An arginine on a loop of adenylate kinase meets the nanobody studied here in two ways, pairing with an aspartate and lying against a tyrosine. Around it, the target offers more arginines and a patch of aliphatic side chains.

Target sequence: MEGLGLILLGPPGSGKGTQAELFENRLGLKKISTGDILRDAIRKGTELGKLAKEHINRGELVPDDVVVALVEEALKKTSDGYILDGFPRTIEQAKRLDRILEKLGKKLDAAVLFAVPDEEIIKRLSARRVCPKCHAVYNMVTKPPKRDEICDICGTPLVMRDDDKPETVRRRIEVYRRDTEPLVDFYRNRGLLVEVKAVGDPEEVFNFIIGALKK

Starting nanobody: EVQLVESGGGVVQPGGSLRLSCAASGFTFEDALMYWYRQAAGIERELIAYIWLDDVIYYVDSVKGRFTISRDNSENTMYLQMNSLRAEDTGLYYCARAPDDDALFYPGREDYLHWGQGTLVTVSS

Computed backbone of the complex, before any changes:
Amino acid sequence: MEGLGLILLGPPGSGKGTQAELFENRLGLKKISTGDILRDAIRKGTELGKLAKEHINRGELVPDDVVVALVEEALKKTSDGYILDGFPRTIEQAKRLDRILEKLGKKLDAAVLFAVPDEEIIKRLSARRVCPKCHAVYNMVTKPPKRDEICDICGTPLVMRDDDKPETVRRRIEVYRRDTEPLVDFYRNRGLLVEVKAVGDPEEVFNFIIGALKK
Amino acid sequence: EVQLVESGGGVVQPGGSLRLSCAASGFTFEDALMYWYRQAAGIERELIAYIWLDDVIYYVDSVKGRFTISRDNSENTMYLQMNSLRAEDTGLYYCARAPDDDALFYPGREDYLHWGQGTLVTVSS
Repeated sequence: MEGLGLILLGPPGSGKGTQAELFENRLGLKKISTGDILRDAIRKGTELGKLAKEHINRGELVPDDVVVALVEEALKKTSDGYILDGFPRTIEQAKRLDRILEKLGKKLDAAVLFAVPDEEIIKRLSARRVCPKCHAVYNMVTKPPKRDEICDICGTPLVMRDDDKPETVRRRIEVYRRDTEPLVDFYRNRGLLVEVKAVGDPEEVFNFIIGALKK
Repeated sequence: EVQLVESGGGVVQPGGSLRLSCAASGFTFEDALMYWYRQAAGIERELIAYIWLDDVIYYVDSVKGRFTISRDNSENTMYLQMNSLRAEDTGLYYCARAPDDDALFYPGREDYLHWGQGTLVTVSS
């Protein structure tokens, strides 16, 4: 499994970063993260970095032309395969990536979608509890109260904040899926999509992806 | 695991000052795009400011000149110095962090932020 070209798709916190590190360490693929290449360009003061910084300092999105140019520069430096994380995020960016890869003579082998079940996302995001009287904060998974749903300090029943409620979280998941579905369909229709359940041991997820790529 | 813990909120008179802190863990702090948001009763959270790479900073117009965002990478702590406080600054103040630093590339990114628990600021007349 050498010289692979991969795209990672998935919500923030889906574990795709962990998998990117595993692929980099074990297969030598070069991780290209839009955050990393943008930070590097800004720190070095390159022309593209200066343009991006001007937009960010004004509260504006970094233009696609700048992002695409940074990704192309990073791809030119790869020789033994690559992993794109954070790009593309739209169909237009995906089409521009296709043109870049063709120009550079590089191949895209798969777009890996990290699917997290709704129930797991809801569980992770809605675990926060707060005491309405003393404002103590708990997390039912990582910092639970001694008595279920009861403040350790004052004994008041804990509440869930409105933005942590399952209905609100579910709506956020629906927005994410709606925004990403066209991109997922783009790669599915090209026969490049590999969907993986992004729960459980990172090693098991890695082995699943490897198995899917060999097919 | 990402954790963000705000502190420094309290009650202050109009024209007064407060300094908020956000202690962070579970990620590479110096690389992160970090935000301050606030939420007044009955309205949606609104962006106040963000900081990236120490010198990439944005403020919304309503706080520009009055609030200063900063961070101390050795203490993994972000700050918001709030001066010349007004009654309309009353609210619950949240720090937030983008899971990837590309929240600025895609509209609607706020839905994916990691949030702190909030600290209450009350500017009483």

All structures and binding effects below are computed predictions, not measurements. Residues are numbered sequentially along each chain, not by an antibody scheme. Each step makes one change to the current lead, the best design so far.

The binder's Asp102, in CDR3, forms a salt bridge with that arginine, target Arg89, and a hydrogen bond with target Thr34. Does Asp102→Ser hurt or help binding?

Neither, by prediction, so aspartate stays. Serine only grazes Arg89, which suggests that the salt bridge is dispensable.

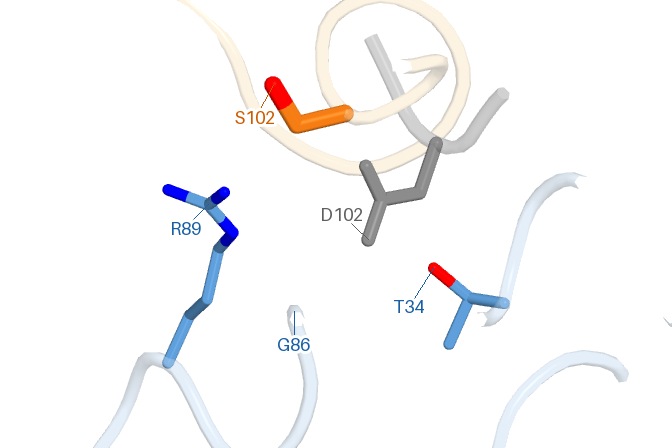
Asp102→Ser, with the old side chain in gray, the new in orange, and target Thr34, Gly86 and Arg89 in blue. The close-ups each come from a single predicted structure, whose polar contacts are dashed; the discussion ignores those that don't recur across predictions.

In CDR2, the binder's Tyr58 rests against target Arg58 and Gly59. Would Tyr58→Asn help or hurt the interaction?

Neither, really, in the model, and tyrosine remains. Asparagine hydrogen-bonds to the backbone of target Asn57, perhaps making up for the lost packing.

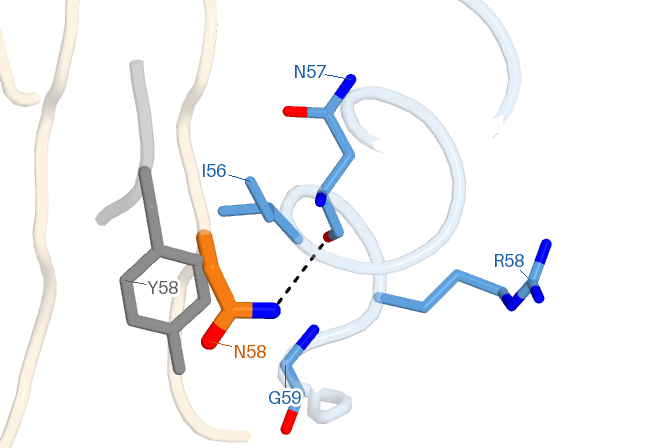
Tyr58→Asn beside target Asn57, Arg58 and Gly59.

Next door, the binder's Ile57 hydrogen-bonds through its backbone to target Asn57. Is the nanobody a worse binder after Ile57→Thr?

No, it is predicted to bind better, and it becomes the current lead. The same backbone bond persists, so the contacts do not explain the gain.

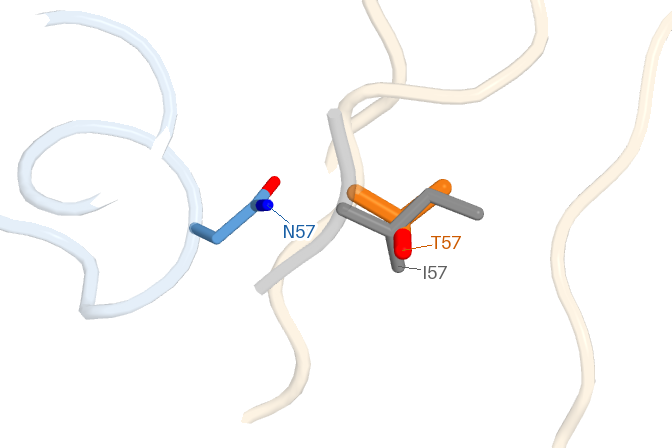
Ile57→Thr beside target Asn57.

The binder's Asp111, in CDR3, lies against Arg172 on a target helix. Does Asp111→Ser hurt or help?

It helps predicted binding and is carried forward. Serine keeps the packing and adds a backbone hydrogen bond to Arg172, although binder Arg109 now sits near the like charge of target Arg89. A smaller side chain may let the loop settle more comfortably against the helix.

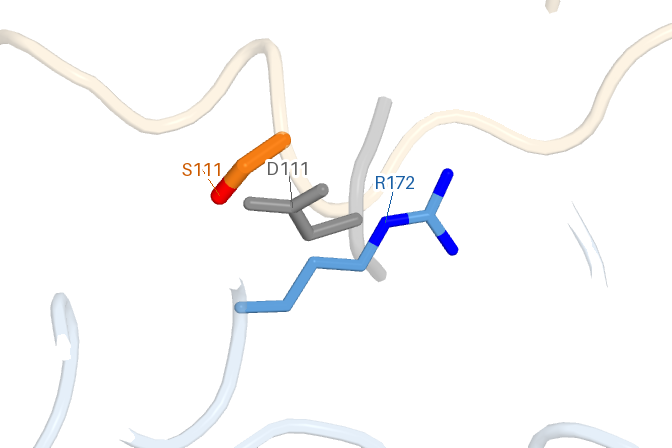
Asp111→Ser beside target Arg172.

Leu104 of CDR3 touches target Ile56 and shares a backbone-to-backbone hydrogen bond with target Val62. Would Leu104→Phe help or hurt the interaction?

It would hurt, the model says, so leucine stays. Phenylalanine keeps both contacts, but binder Phe105 loses touch with target Gly35, and binder Tyr112 with target Arg172. The bulkier ring probably nudges the rest of the loop out of place.

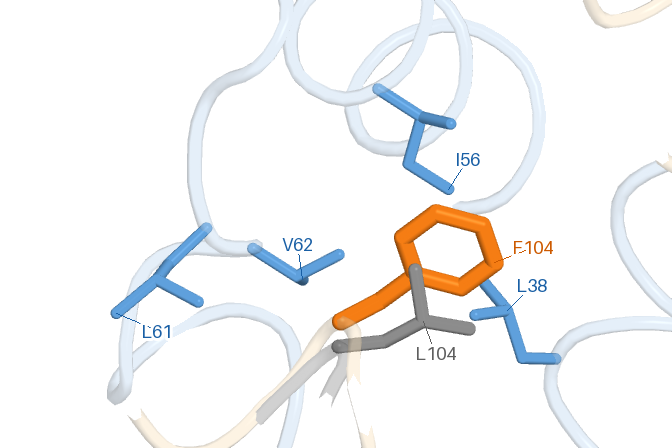
Leu104→Phe among target Leu38, Ile56, Leu61 and Val62.

Gly108 of CDR3 makes only glancing contact with target Val175. Does Gly108→Arg give a worse binder than the current lead?

No, predicted binding is about the same, and glycine is retained. The new arginine approaches target Arg89 while binder Arg109 leaves it for target Val175, so one repulsion may simply replace another.

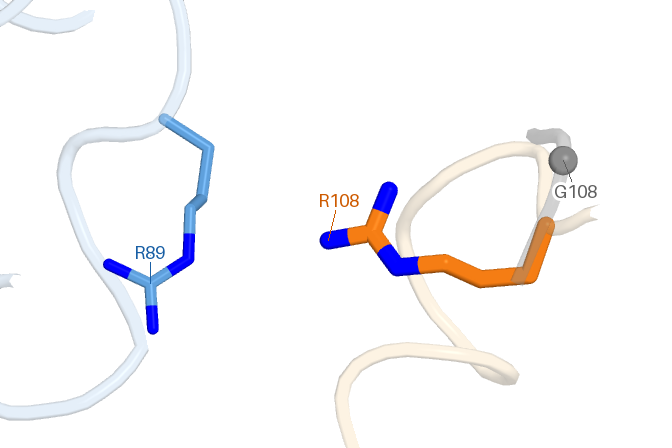
Gly108→Arg near target Arg89.

The binder's Tyr106, also in CDR3, lies against target Arg89 and Gln93 and hydrogen-bonds to both Gln93 and the backbone of target Gly86. Does Tyr106→Arg hurt or help?

Neither, as computed, and the current lead stands. Arginine gives up the hydrogen bonds but still rests on Arg89 despite their like charges. A new salt bridge to target Asp179 plausibly offsets the costs.

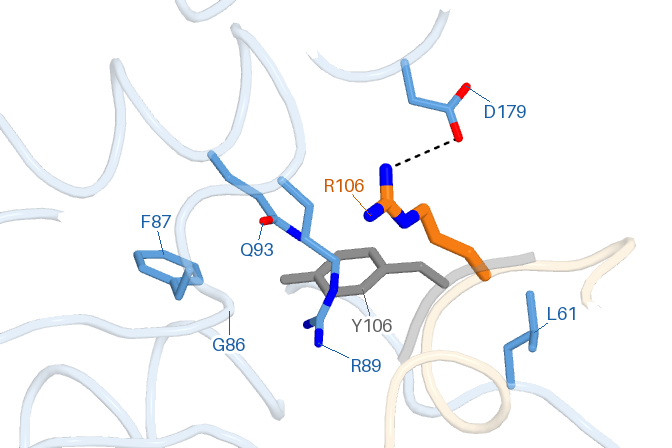
Tyr106→Arg among target Gly86, Arg89, Gln93 and Asp179.

Asp101 of CDR3 covers Gly35 on a target helix and forms a salt bridge with target Arg39. Would Asp101→Leu help or hurt the interaction?

It is predicted to help, and leucine joins the current lead. It still covers Gly35, though the salt bridge goes, as does one between binder Asp31 and target Arg43. Glycine leaves the helix surface open, and a nonpolar side chain may cover it without the cost of stripping water from a polar group.

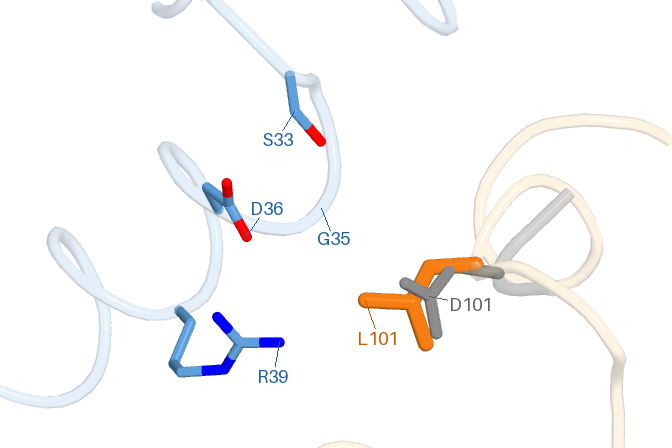
Asp101→Leu beside target Gly35, Asp36 and Arg39.

The binder's Tyr106 still engages target Gly86, Arg89 and Gln93. Is the nanobody a worse binder after Tyr106→Gly?

Yes, it is expected to bind worse, and the change is dropped. Glycine merely brushes target Leu61, and binder Pro107 loses its own contact with that residue. Nothing replaces the ring's interactions, and the loop probably becomes more flexible too.

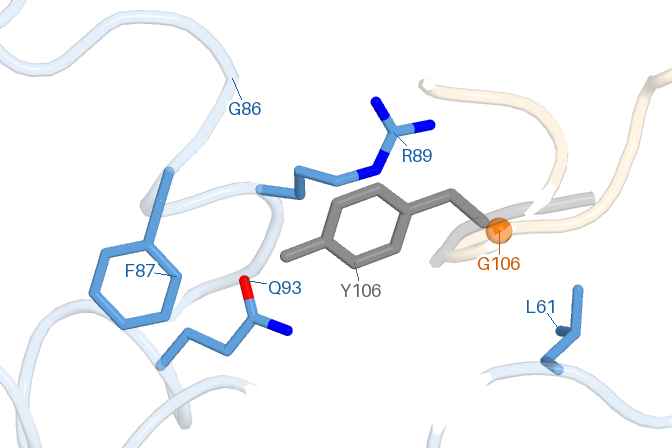
Tyr106→Gly among target Leu61, Gly86, Arg89 and Gln93.

The binder's Asp102 remains paired with target Arg89. Does Asp102→Lys hurt or help binding?

It hurts in the prediction, so aspartate is kept. Lysine loses the pairing and lies near target Lys16, while the salt bridge from binder Arg45 to target Asp163 also disappears. Since serine is tolerated here, the likelier problem is placing positive charge in already positive surroundings.

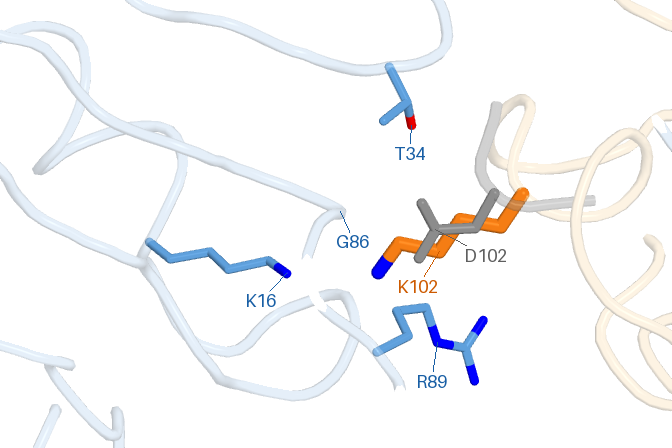
Asp102→Lys among target Lys16, Thr34 and Arg89.

The binder's Thr57 holds the CDR2 backbone hydrogen bond to target Asn57. Would Thr57→Ser help or hurt?

Neither, really: modelled binding holds steady, and threonine stays. Serine preserves the bond, and its likeness to threonine suggests that a small hydroxyl-bearing side chain suits this position better than isoleucine. Binder Ser111 loses its hydrogen bond to target Arg172, so that bond alone may not explain the earlier gain at 111.

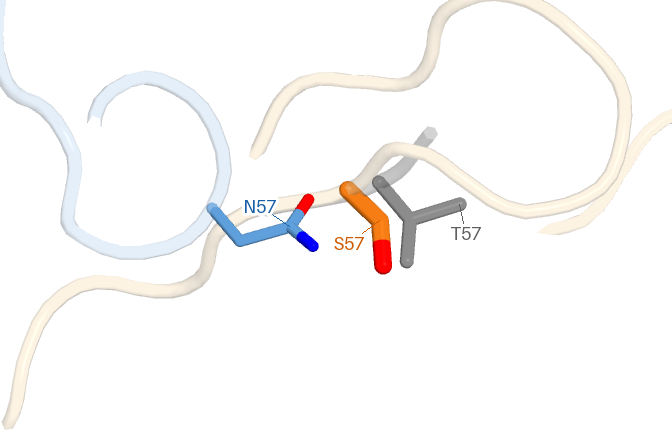
Thr57→Ser beside target Asn57.

Pro107 of CDR3 leans on Leu61 in a target loop. Does Pro107→Arg give a worse binder than the current lead?

No, it is computed to bind about as well, and proline remains. Arginine also leans on Leu61, presumably through its aliphatic stem, so proline's rigid ring seems unnecessary.

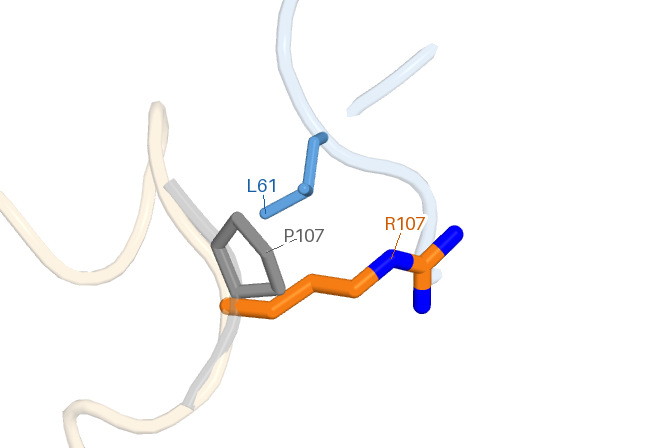
Pro107→Arg beside target Leu61.

The binder's Leu101 sits over target Gly35. Does Leu101→Asn hurt or help?

It hurts predicted binding, and leucine keeps its place. Asparagine touches Gly35 too, so contact alone does not separate them. With both aspartate and neutral asparagine trailing leucine, the preference appears to be for nonpolar character rather than just the absence of charge.

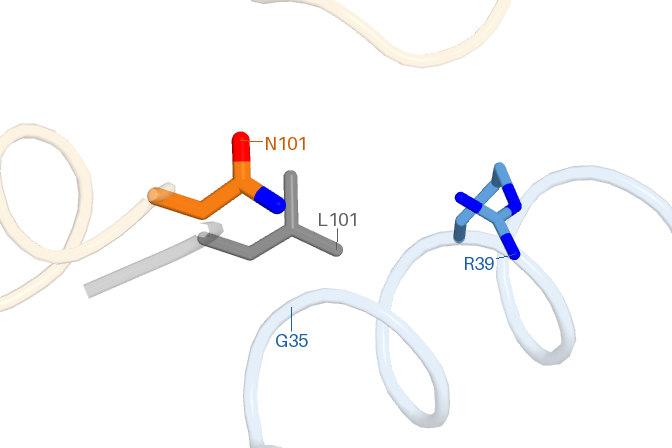
Leu101→Asn beside target Gly35 and Arg39.

The binder's Tyr106 combines packing against target Arg89 and Gln93 with hydrogen bonds to target Gly86 and Gln93. Would Tyr106→Trp help or hurt the interaction?

It would hurt, according to the model, and tyrosine stays. Tryptophan lies against target Arg89 and Thr90 but makes neither hydrogen bond. Unlike arginine, it gains no salt bridge in return, which suggests that this position needs a polar partner as well as packing.

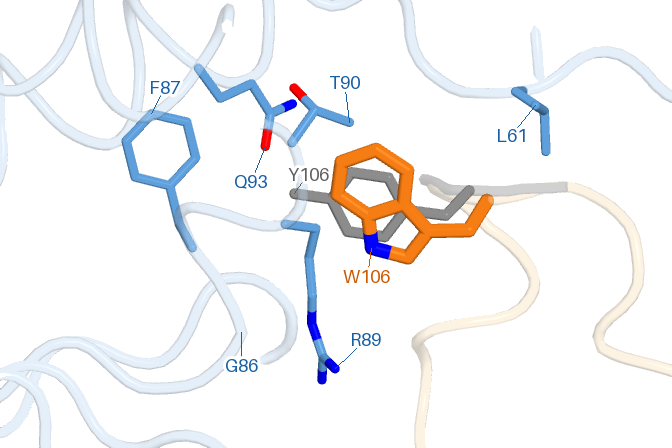
Tyr106→Trp among target Gly86, Arg89, Thr90 and Gln93.

In CDR2, the binder's Tyr58 now spans target Asn57, Arg58 and Gly59. Is the nanobody a worse binder after Tyr58→Trp?

No, expected binding is about the same, and the current lead is unchanged. Tryptophan covers the same residues, so its larger ring apparently finds nothing more to use.

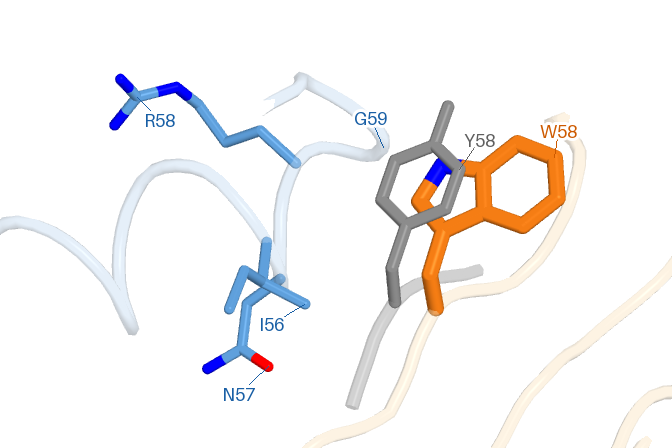
Tyr58→Trp beside target Asn57, Arg58 and Gly59.

The best design overall carries Ile57→Thr/Asp101→Leu/Asp111→Ser. It is predicted to bind far better than the start, with a confidently modelled interface.

Final sequence: EVQLVESGGGVVQPGGSLRLSCAASGFTFEDALMYWYRQAAGIERELIAYIWLDDVTYYVDSVKGRFTISRDNSENTMYLQMNSLRAEDTGLYYCARAPDLDALFYPGRESYLHWGQGTLVTVSS

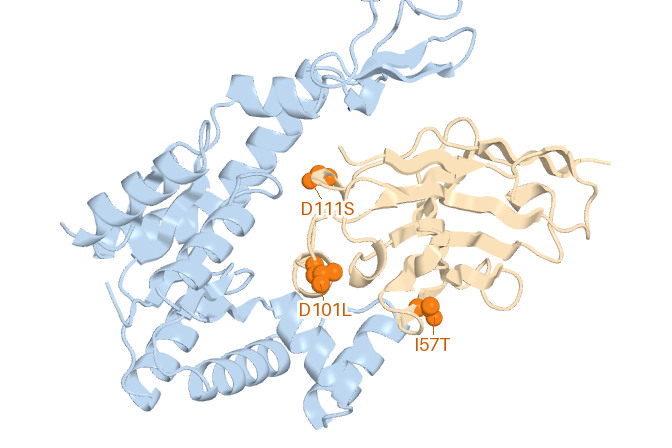
The final complex, with the target in pale blue, the binder in pale orange and the side chains that differ from the start as orange spheres.

The predictions favor a binder whose CDR3 lays nonpolar side chains on the target: Leu101 over target Gly35, Leu104 against target Ile56, and Phe105 among target Leu38, Val62 and Val67. In CDR2, Tyr50 and Val56 also meet target Ile56, Trp52 and Leu53 meet target Arg39, and Asp55 pairs with target Lys53, though no step tests these residues or binder Phe105.

They also favor small hydroxyl-bearing side chains at binder positions 57 and 111. Position 106 does best with a residue that both lies against target Arg89 and finds a polar partner, as tyrosine and arginine do. Binder positions 58, 107 and 108 tolerate the alternatives tried.

The choices to avoid in the binder, on these predictions, are aspartate or asparagine at 101, lysine at 102, phenylalanine at 104, and glycine or tryptophan at 106. Although the site is rich in arginine, acidic side chains are not automatically rewarded, and local fit appears to matter more than matching every charge.